User: What is the target, and where is its site?

Expert: It is an archaeal class IV adenylate cyclase, or possibly one domain of it. The site combines a largely hydrophobic patch of helices and loops, edged with charged residues, and a neighbouring stretch of beta strands. All structures and binding outcomes here are computed, not measured.

User: Here is the target sequence: MMKEIELKVLEVNAETVKGKLEKLGFKKVFEGMIHSCYFDMNGKLRETGRVLRLRRRGDTTLLTYKEVTYERFKKALEIELEVSSFDEMKAILERLGFKVYLRVTKHRISYKGKDGNVVLDTIIEPIKIPTYAEIESSSSRKVDKIIRKLGLSDMKIVNWNEETVINYYMNTLRKAD

And here is the starting minibinder, of 63 residues: MTEEDKELKEQFLKDFAAIFGLSEKEFEEMAKIFEKMELEDLQKIMPSLLAMERLYREFKKKQ

Here is the predicted structure of the unmutated complex.
């Protein structure tokens, strides 16, 4: 069980951020496609700031439960368990009355550093979203420090969850129509 | 299905109802679902849900 403090920086240049991370001593620990299904039962989880998610990450299937609080930073209490089969667990959850309310497919590059983690996400489903960075640490001061060292302080910085990021861009597309 | 299996399924149903705050109508509907599900399938998810809810309650008490 882990408490994470996080901010997202929207619309970053992935190659620039990767180069800076490597110069700062961050180590790449994952790169690949991620497929996620978010589950709820008639809004019961979302109404209480809870998230139930089933995720395929490479050859690993993960069931994640989160309790999320939003202040200046996104704060989450998270429990994550490996399960044997994505399709089987999805079927069990659906029989129990959970319904998928959001499906996300994205490419992720993950970096681990001394003072925190940086993740570069590029969502391709449900809509294509420009790459954003997630900066995670146990300390809000360390999150701010990493953002400064990456040269991202003047970008759009948000405390949004993934659904909110997606909805933001969906609303942008609808206005352009 | 043994009497022990029936008791475990009943406990799982009560646990599920408490975790998700089921109304009386929702409980009755869920009871029918639990009756039809294999205990093995329920055992793949219910201990994890209970563990997560227990840790959440303990965390809230310490705040």
């Amino acid at each position: 069980m882990m408490k994470e403090i996080e901010l997202k920086v929207l619309e970053v240049n992935a190659e620039t951020v990767k180069g800076k991370l490597e110069k700062l001593g961050f180590k790449k620990v994952f790169e690949g496609m991620i497929h996620s299904c978010y589950f709820d039962m008639n809004g019961k989880l979302r109404e209480t700031g809870r998230v139930l998610r089933l995720r395929r990450r490479g050859d690993t299937t993960l069931l994640t439960y989160k309790e999320v609080t939003y202040e200046r930073f996104k704060k989450a209490l998270e429990i994550e368990l490996e399960v044997s089969s994505f399709d089987e667990m999805k079927a069990i959850l659906e029989r129990l009355g959970f319904k998928v309310y959001l499906r996300v497919t994205k490419h992720r590059i993950s970096y681990k550093g001394k003072d925190g983690n940086v993740v570069l996400d590029t969502i391709i489903e449900p809509i294509k979203i420009p790459t954003y960075a997630e900066i995670e640490s146990s300390s809000s001061r360390k999150v701010d420090k990493i953002i400064r060292k990456l040269g991202l302080s003047d970008m759009k910085i948000v405390n949004w969850n993934e659904e909110t990021v997606i909805n933001y861009y969906m609303n942008t597309l609808r206005k352009a129509d | 299905m043994t009497e022990e299996d029936k008791e475990l399924k009943e406990q799982f149903l009560k646990d599920f109802a408490a975790i998700f705050g089921l109304s009386e109508k929702e409980f009755e509907e869920m009871a029918k679902i639990f009756e039809k599900m294999e205990l093995e399938d329920l055992q793949k998810i219910m201990p994890s849900l209970l563990a997560m809810e227990r840790l959440y309650r303990e965390f809230k008490k310490k705040q």

How do they meet?

Expert: The binder has three helices. Its F16, F20, F34, M37 and I45 cover the hydrophobic patch, which includes target M41, L45, I92, L96 and F98. Binder E26, D41 and K44 form salt bridges with target K44, R95 and E88, respectively. The far end of helix 3 lies across target Y65, E67, L77 and I79 on the strands. Each trial changes the best design so far, called the baseline.

User: Should A51E go into the affinity-maturation round?

Expert: No; it is predicted to undermine binding. Binder A51, in helix 3, has no persistent target contact, and the variant cannot be placed reliably, so contacts don't explain the loss.

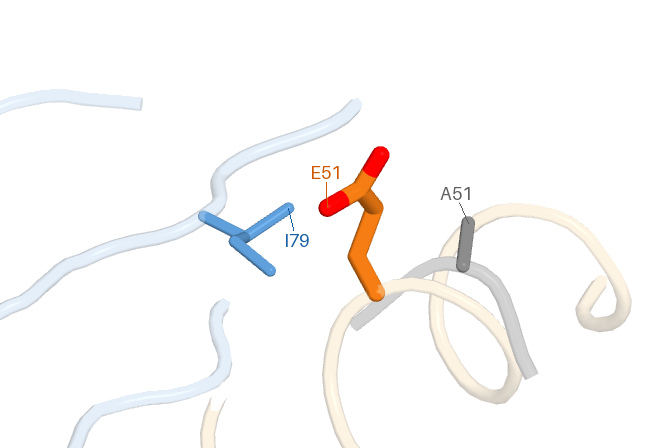
A51E near target I79, with the old side chain gray, the new one orange and target residues blue. Only one of the repeated predictions is pictured each time, with dashes for its possible hydrogen bonds; a bond that most other predictions lack is treated as absent in the text.

User: Can I order I33S without worrying about losing binding?

Expert: No, predicted binding drops. Binder I33, in helix 2, only grazes target R95, and the serine variant's position is uncertain. A small polar residue may support the binder's own fold less well.

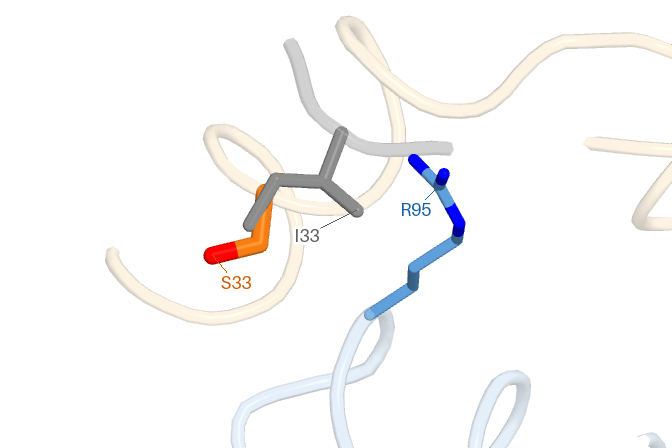
I33S beside target R95.

User: Judge F20Q+E26W+Y56R+K60Y: does binding drop?

Expert: Yes, it is predicted to drop sharply, with no dependable binding arrangement. The replacements remove binder F20 from target L45 and F98, E26 from its salt bridge, and Y56 from its hydrogen bond with target E67. Binder K60 has no lasting contact to lose. No single replacement can take the blame.

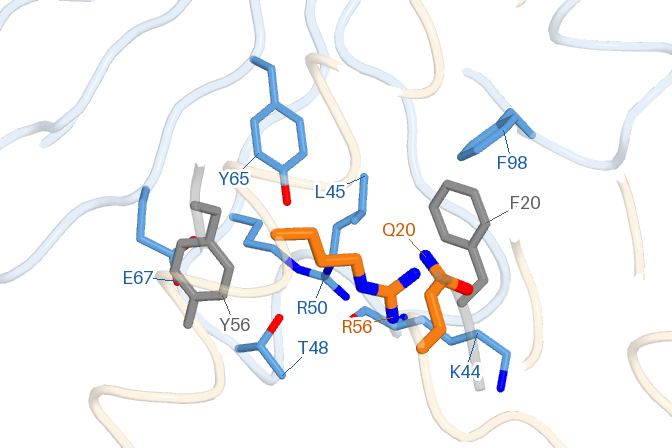
F20Q and Y56R laid onto the earlier pose, near target L45, F98, R50 and E67.

User: Compare F20M+M37I+E53K+Y56L with the baseline: which binds more tightly?

Expert: The baseline, by prediction. Binder F20 and M37 both cover the hydrophobic patch, while E53 makes no regular contact. Leucine cannot reproduce Y56's hydrogen bond to target E67, but the variant's placement is unclear and the cause unresolved.

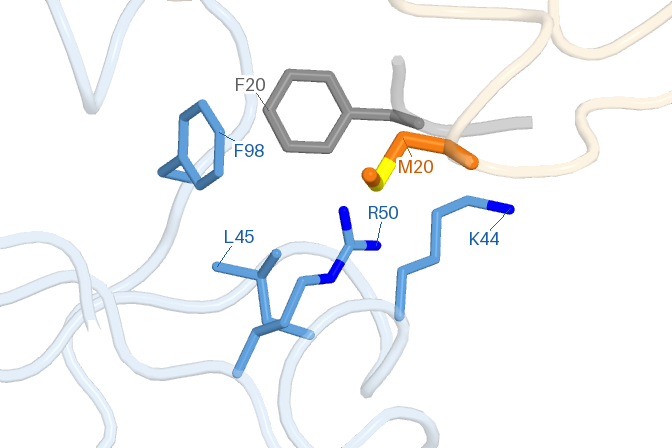
F20M laid onto the earlier pose, near target K44, L45 and F98.

User: Does F20M+M30Q+I45M+L55M belong in affinity maturation?

Expert: Yes; it is predicted to boost binding and becomes the baseline. Binder M20 keeps target L45 and F98 and adds M41 and K44. Binder Q30, in helix 2, turns marginal contacts into a hydrogen bond with the backbone of target L96. In helix 3, M45 keeps target M89 and L93 but loses I92 and L96, while M55 extends beyond target M1 and I79 to Y65, E67 and L77. Flexible methionines may fit these surfaces well, though the gain belongs to the whole set.

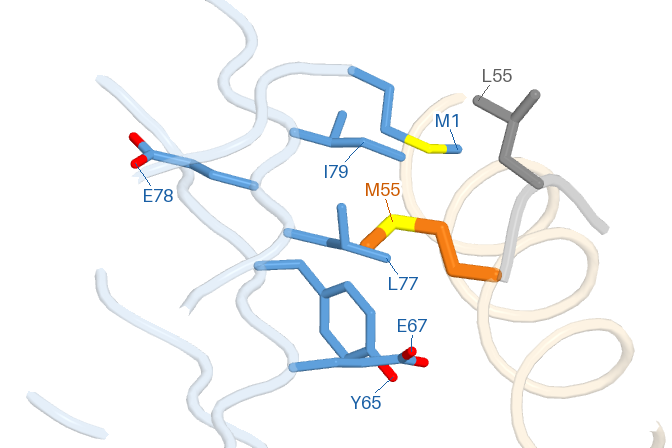
L55M among target M1, Y65, E67, L77 and I79.

User: Can I order M37Q without risking binding?

Expert: No, binding is expected to fall. Binder M37, in the loop before helix 3, rests against target R95 and L96. Glutamine hydrogen-bonds to R95 but gives up that packing. Although binder I33 now reaches target L96, the exchange apparently doesn't repay the lost hydrophobic cover.

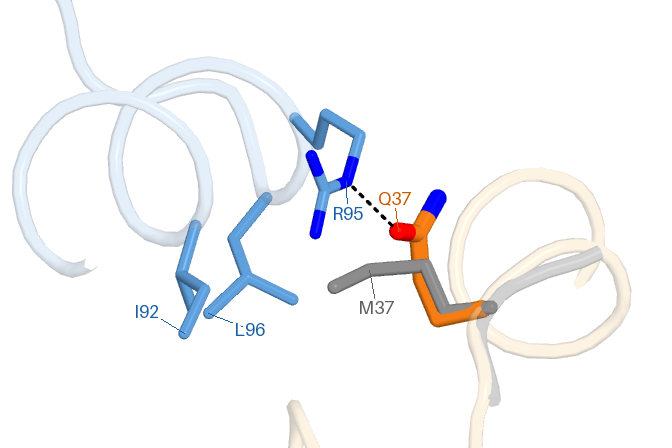
M37Q near target I92, R95 and L96.

User: Judge F59Q: does binding drop?

Expert: No, it climbs in the prediction, and Q59 joins the baseline. Late in helix 3, both the old and new side chains merely brush target E67, so contacts don't explain the gain. A polar residue may simply suit this lightly engaged spot.

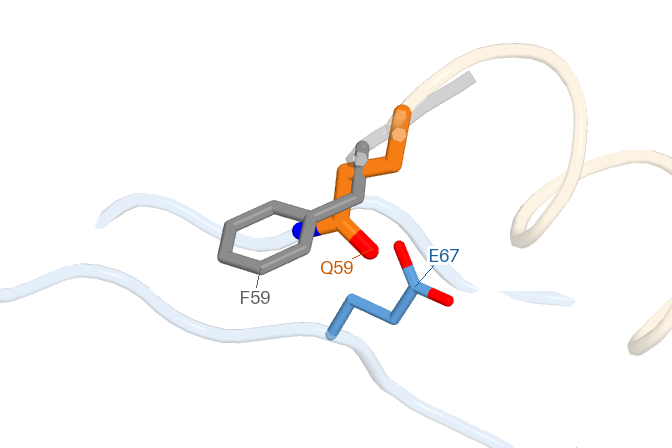
F59Q beside target E67.

User: Which binds more tightly, Q30M+M55A or the baseline?

Expert: The baseline, by a wide predicted margin; the variant finds no reliable fit. Methionine lacks binder Q30's amide for bonding to the target L96 backbone, and alanine is too short to match M55's reach across the strands. Either loss could matter.

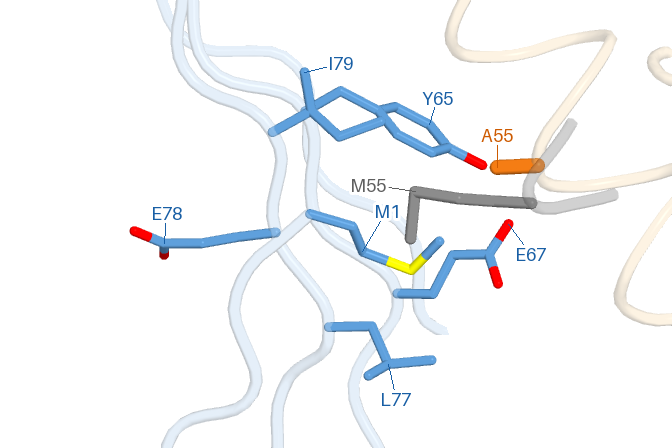
M55A laid onto the earlier pose, near target Y65, E67, L77 and I79.

User: Should L22Y go into the maturation round?

Expert: No; it is predicted to undermine binding badly. Binder L22, in the loop after helix 1, leans on target K44. A bulky ring may crowd that corner, though the variant's arrangement is too uncertain to tell.

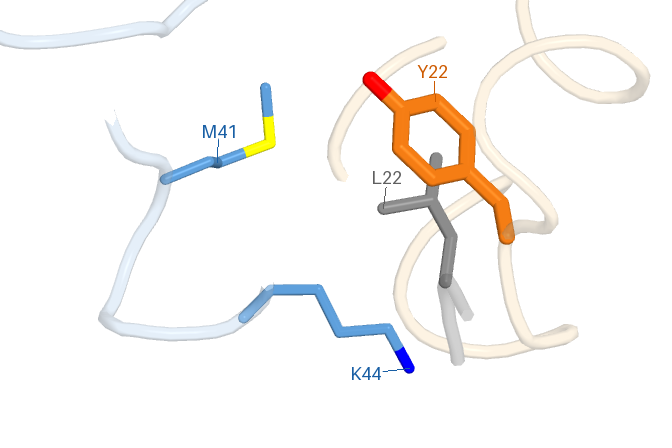
L22Y near target M41 and K44.

User: Is E26R safe to order without losing binding?

Expert: No, predicted binding falls steeply, and no clear placement emerges. Binder E26, in helix 2, pairs with target K44. Arginine removes that salt bridge and would bring positive charges together.

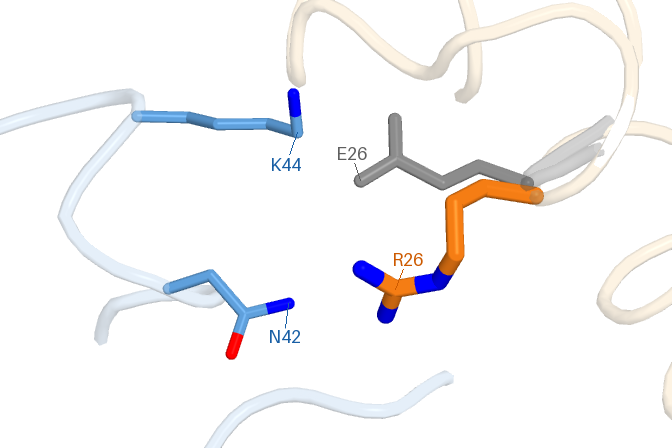
E26R laid onto the earlier pose, near target N42 and K44.

User: Judge E26Q, then: does binding drop?

Expert: Yes, predicted binding drops heavily, again without a trustworthy arrangement. Glutamine is about glutamate's size but neutral, so repulsion cannot explain both results. The negative charge facing target K44 appears to be what matters.

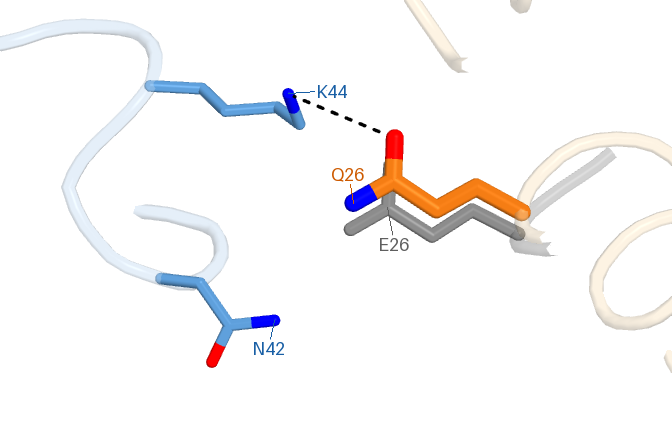
E26Q near target N42 and K44.

User: Compare E38P+Y56R with the baseline: which binds more tightly?

Expert: The variant is predicted to, and it becomes the baseline. Binder Y56 by now only skims target E67. Arginine forms a salt bridge with it and lies against target Y65 and R50, despite R50's like charge. Binder P38 lightly touches target R95, where E38 had no stable contact, and may stiffen its loop. The salt bridge is a plausible contributor, but neither replacement is tested alone.

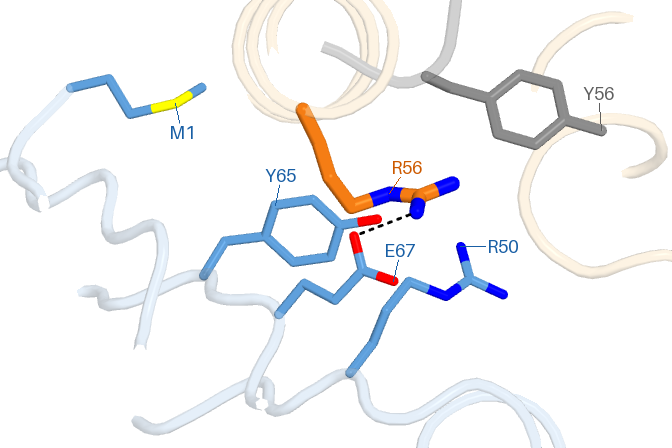
Y56R near target R50, Y65 and E67, with the old binder laid onto the new pose.

User: Should F16H+G21W+M45L+Q63L go forward to maturation?

Expert: No; predicted binding suffers greatly, and the variant's position is unresolved. Histidine makes binder F16's contact with target M41 and F98 more polar. Tryptophan may distort the loop where binder G21's backbone bonds to target K44. Binder M45 sits in the hydrophobic patch and Q63 just grazes target L77, but the individual effects can't be separated.

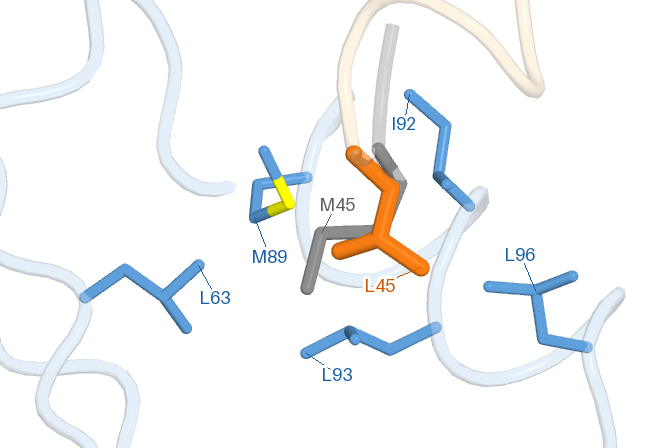
M45L among target L63, M89, I92, L93 and L96.

User: Can I order F16M+E26Q+F34R+M45K without losing binding?

Expert: No, a large loss is predicted, with no convincing fit. E26Q is already costly alone. The set also removes binder F16's ring and puts charges where binder F34 meets target L96 and binder M45 meets target M89 and L93. Burying those charges would probably be unfavorable.

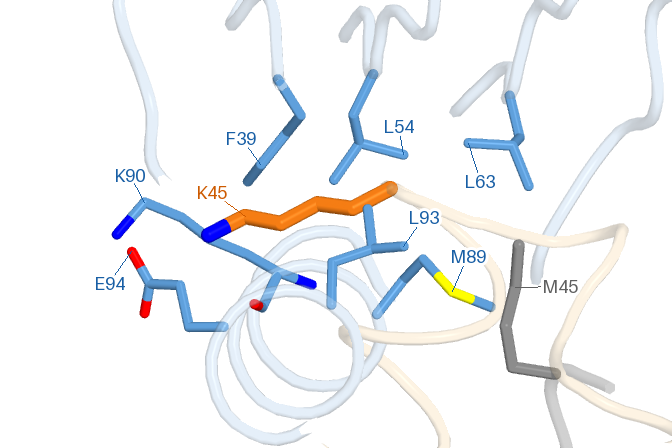
M45K laid onto the earlier pose, near target L63, M89 and L93.

User: Judge A51E on the current baseline: does binding drop?

Expert: Yes, the predicted drop is large. Unlike alanine, binder E51 reaches target I79, and binder K36 gains a backbone hydrogen bond to target R95. Added contacts need not help: a carboxylate against hydrophobic I79 may be costly, which would fit the earlier A51E trial too.

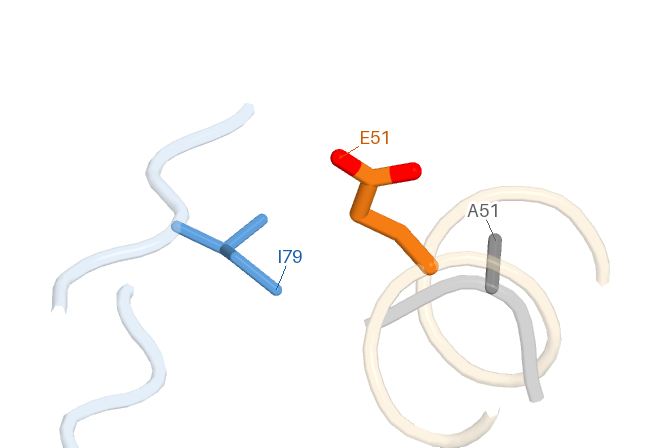
A51E beside target I79.

User: Which binds more tightly, F16Y+K60R or the baseline?

Expert: The baseline is predicted to, by far; the variant cannot be positioned with confidence. Tyrosine adds a hydroxyl where binder F16, in helix 1, meets hydrophobic target M41 and F98. Arginine keeps the charge of binder K60, now paired with target E67, but changes its shape. Either could be responsible.

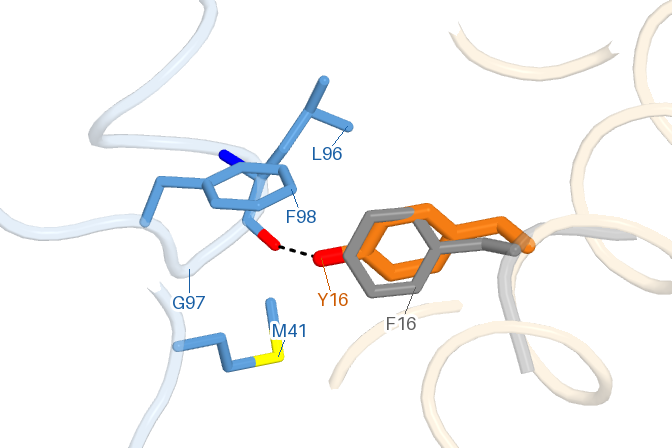
F16Y near target M41, L96 and F98.

User: Should M45L alone go into the maturation round?

Expert: Yes; it is predicted to improve binding and enters the baseline. Binder M45 by now touches target L63, M89, I92, L93 and L96. Leucine keeps only M89, I92 and L93, so the gain may come from a snugger, less flexible fit. This suggests the earlier set containing M45L suffers from its other replacements.

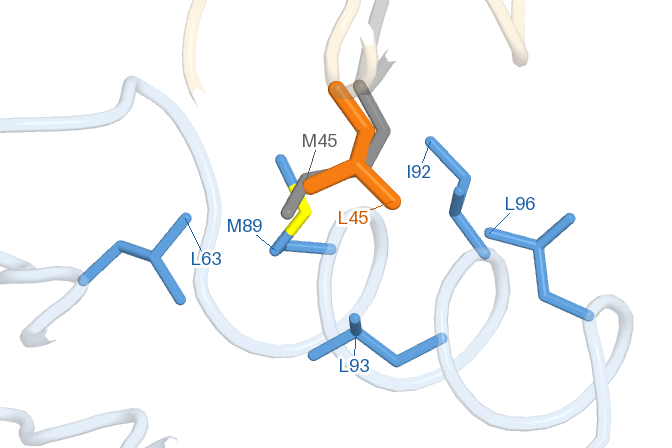
M45L against target M89, I92 and L93, with L63 and L96 nearby.

User: Can I order M55V without worrying about binding?

Expert: No, binding is expected to fall sharply. Both side chains touch target I79, but binder M52 loses target T64, and binder E53 loses its hydrogen bond and packing with target Y65. Valine is short, beta-branched and poorly suited to helices, so it may shift helix 3 on the strands.

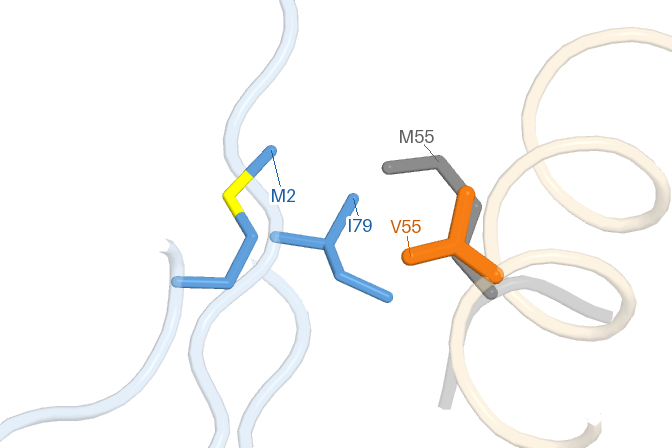
M55V near target M2 and I79.

User: Judge L22V+E26R+M37Q+M52I: does binding drop?

Expert: Yes, steeply in the prediction, with no well-defined arrangement. E26R and M37Q each hurt alone. Valine also shortens binder L22 beside target K44, and isoleucine replaces binder M52, which spans target L63, T64, Y65, I79 and L81. Their own effects remain unknown.

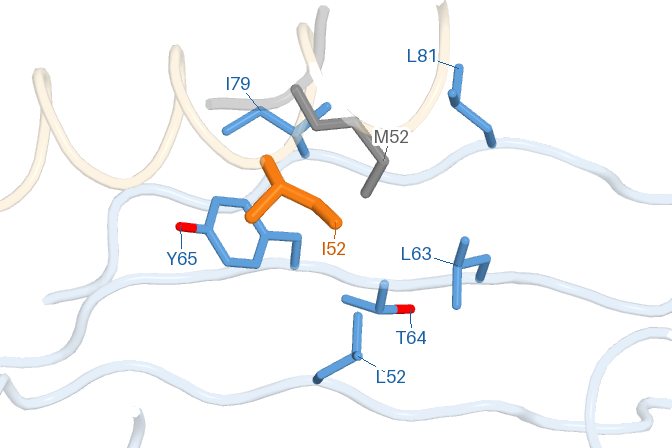
M52I laid onto the earlier pose, near target L63, Y65, I79 and L81.

User: Which design is best overall?

Expert: The baseline carrying F20M+M30Q+E38P+I45L+L55M+Y56R+F59Q. It is predicted to bind far better than the start, with a confidently modelled interface.

Its sequence is: MTEEDKELKEQFLKDFAAIMGLSEKEFEEQAKIFEKMPLEDLQKLMPSLLAMERMRREQKKKQ

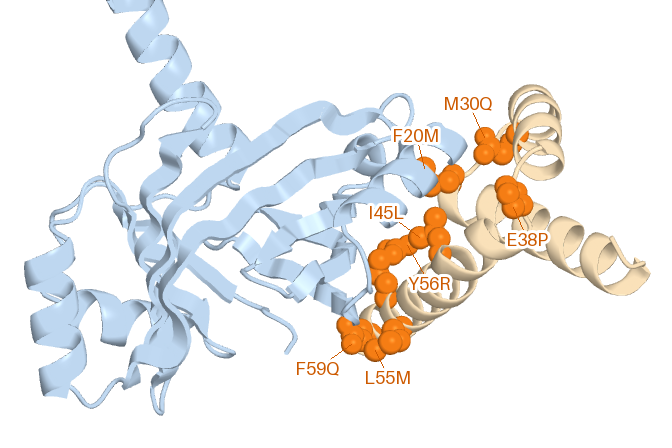
The final complex, with the target pale blue, the binder pale orange and side chains that differ from the start as orange spheres.

User: What does this target want from a binder?

Expert: The predictions favor hydrophobic cover on the helical patch: binder L45 against target M89, I92 and L93, and M37 against target R95 and L96. Binder F16, M20 and F34 complete that cover, and Q30 bonds to the target L96 backbone, though none is tested alone.

On the strands, they favor methionine at binder 55 and glutamine at 59, alongside M52 spanning the surface and E53 bonding to target Y65. Around the edges, the best design matches charges: binder E26 with target K44, D41 with target R95, K44 with target E88, and R56 and K60 with target E67. The evidence is clearest for E26.

The predictions argue against neutralizing or reversing that glutamate, and against tyrosine at binder 22, serine at 33, glutamine at 37, glutamate at 51 and valine at 55.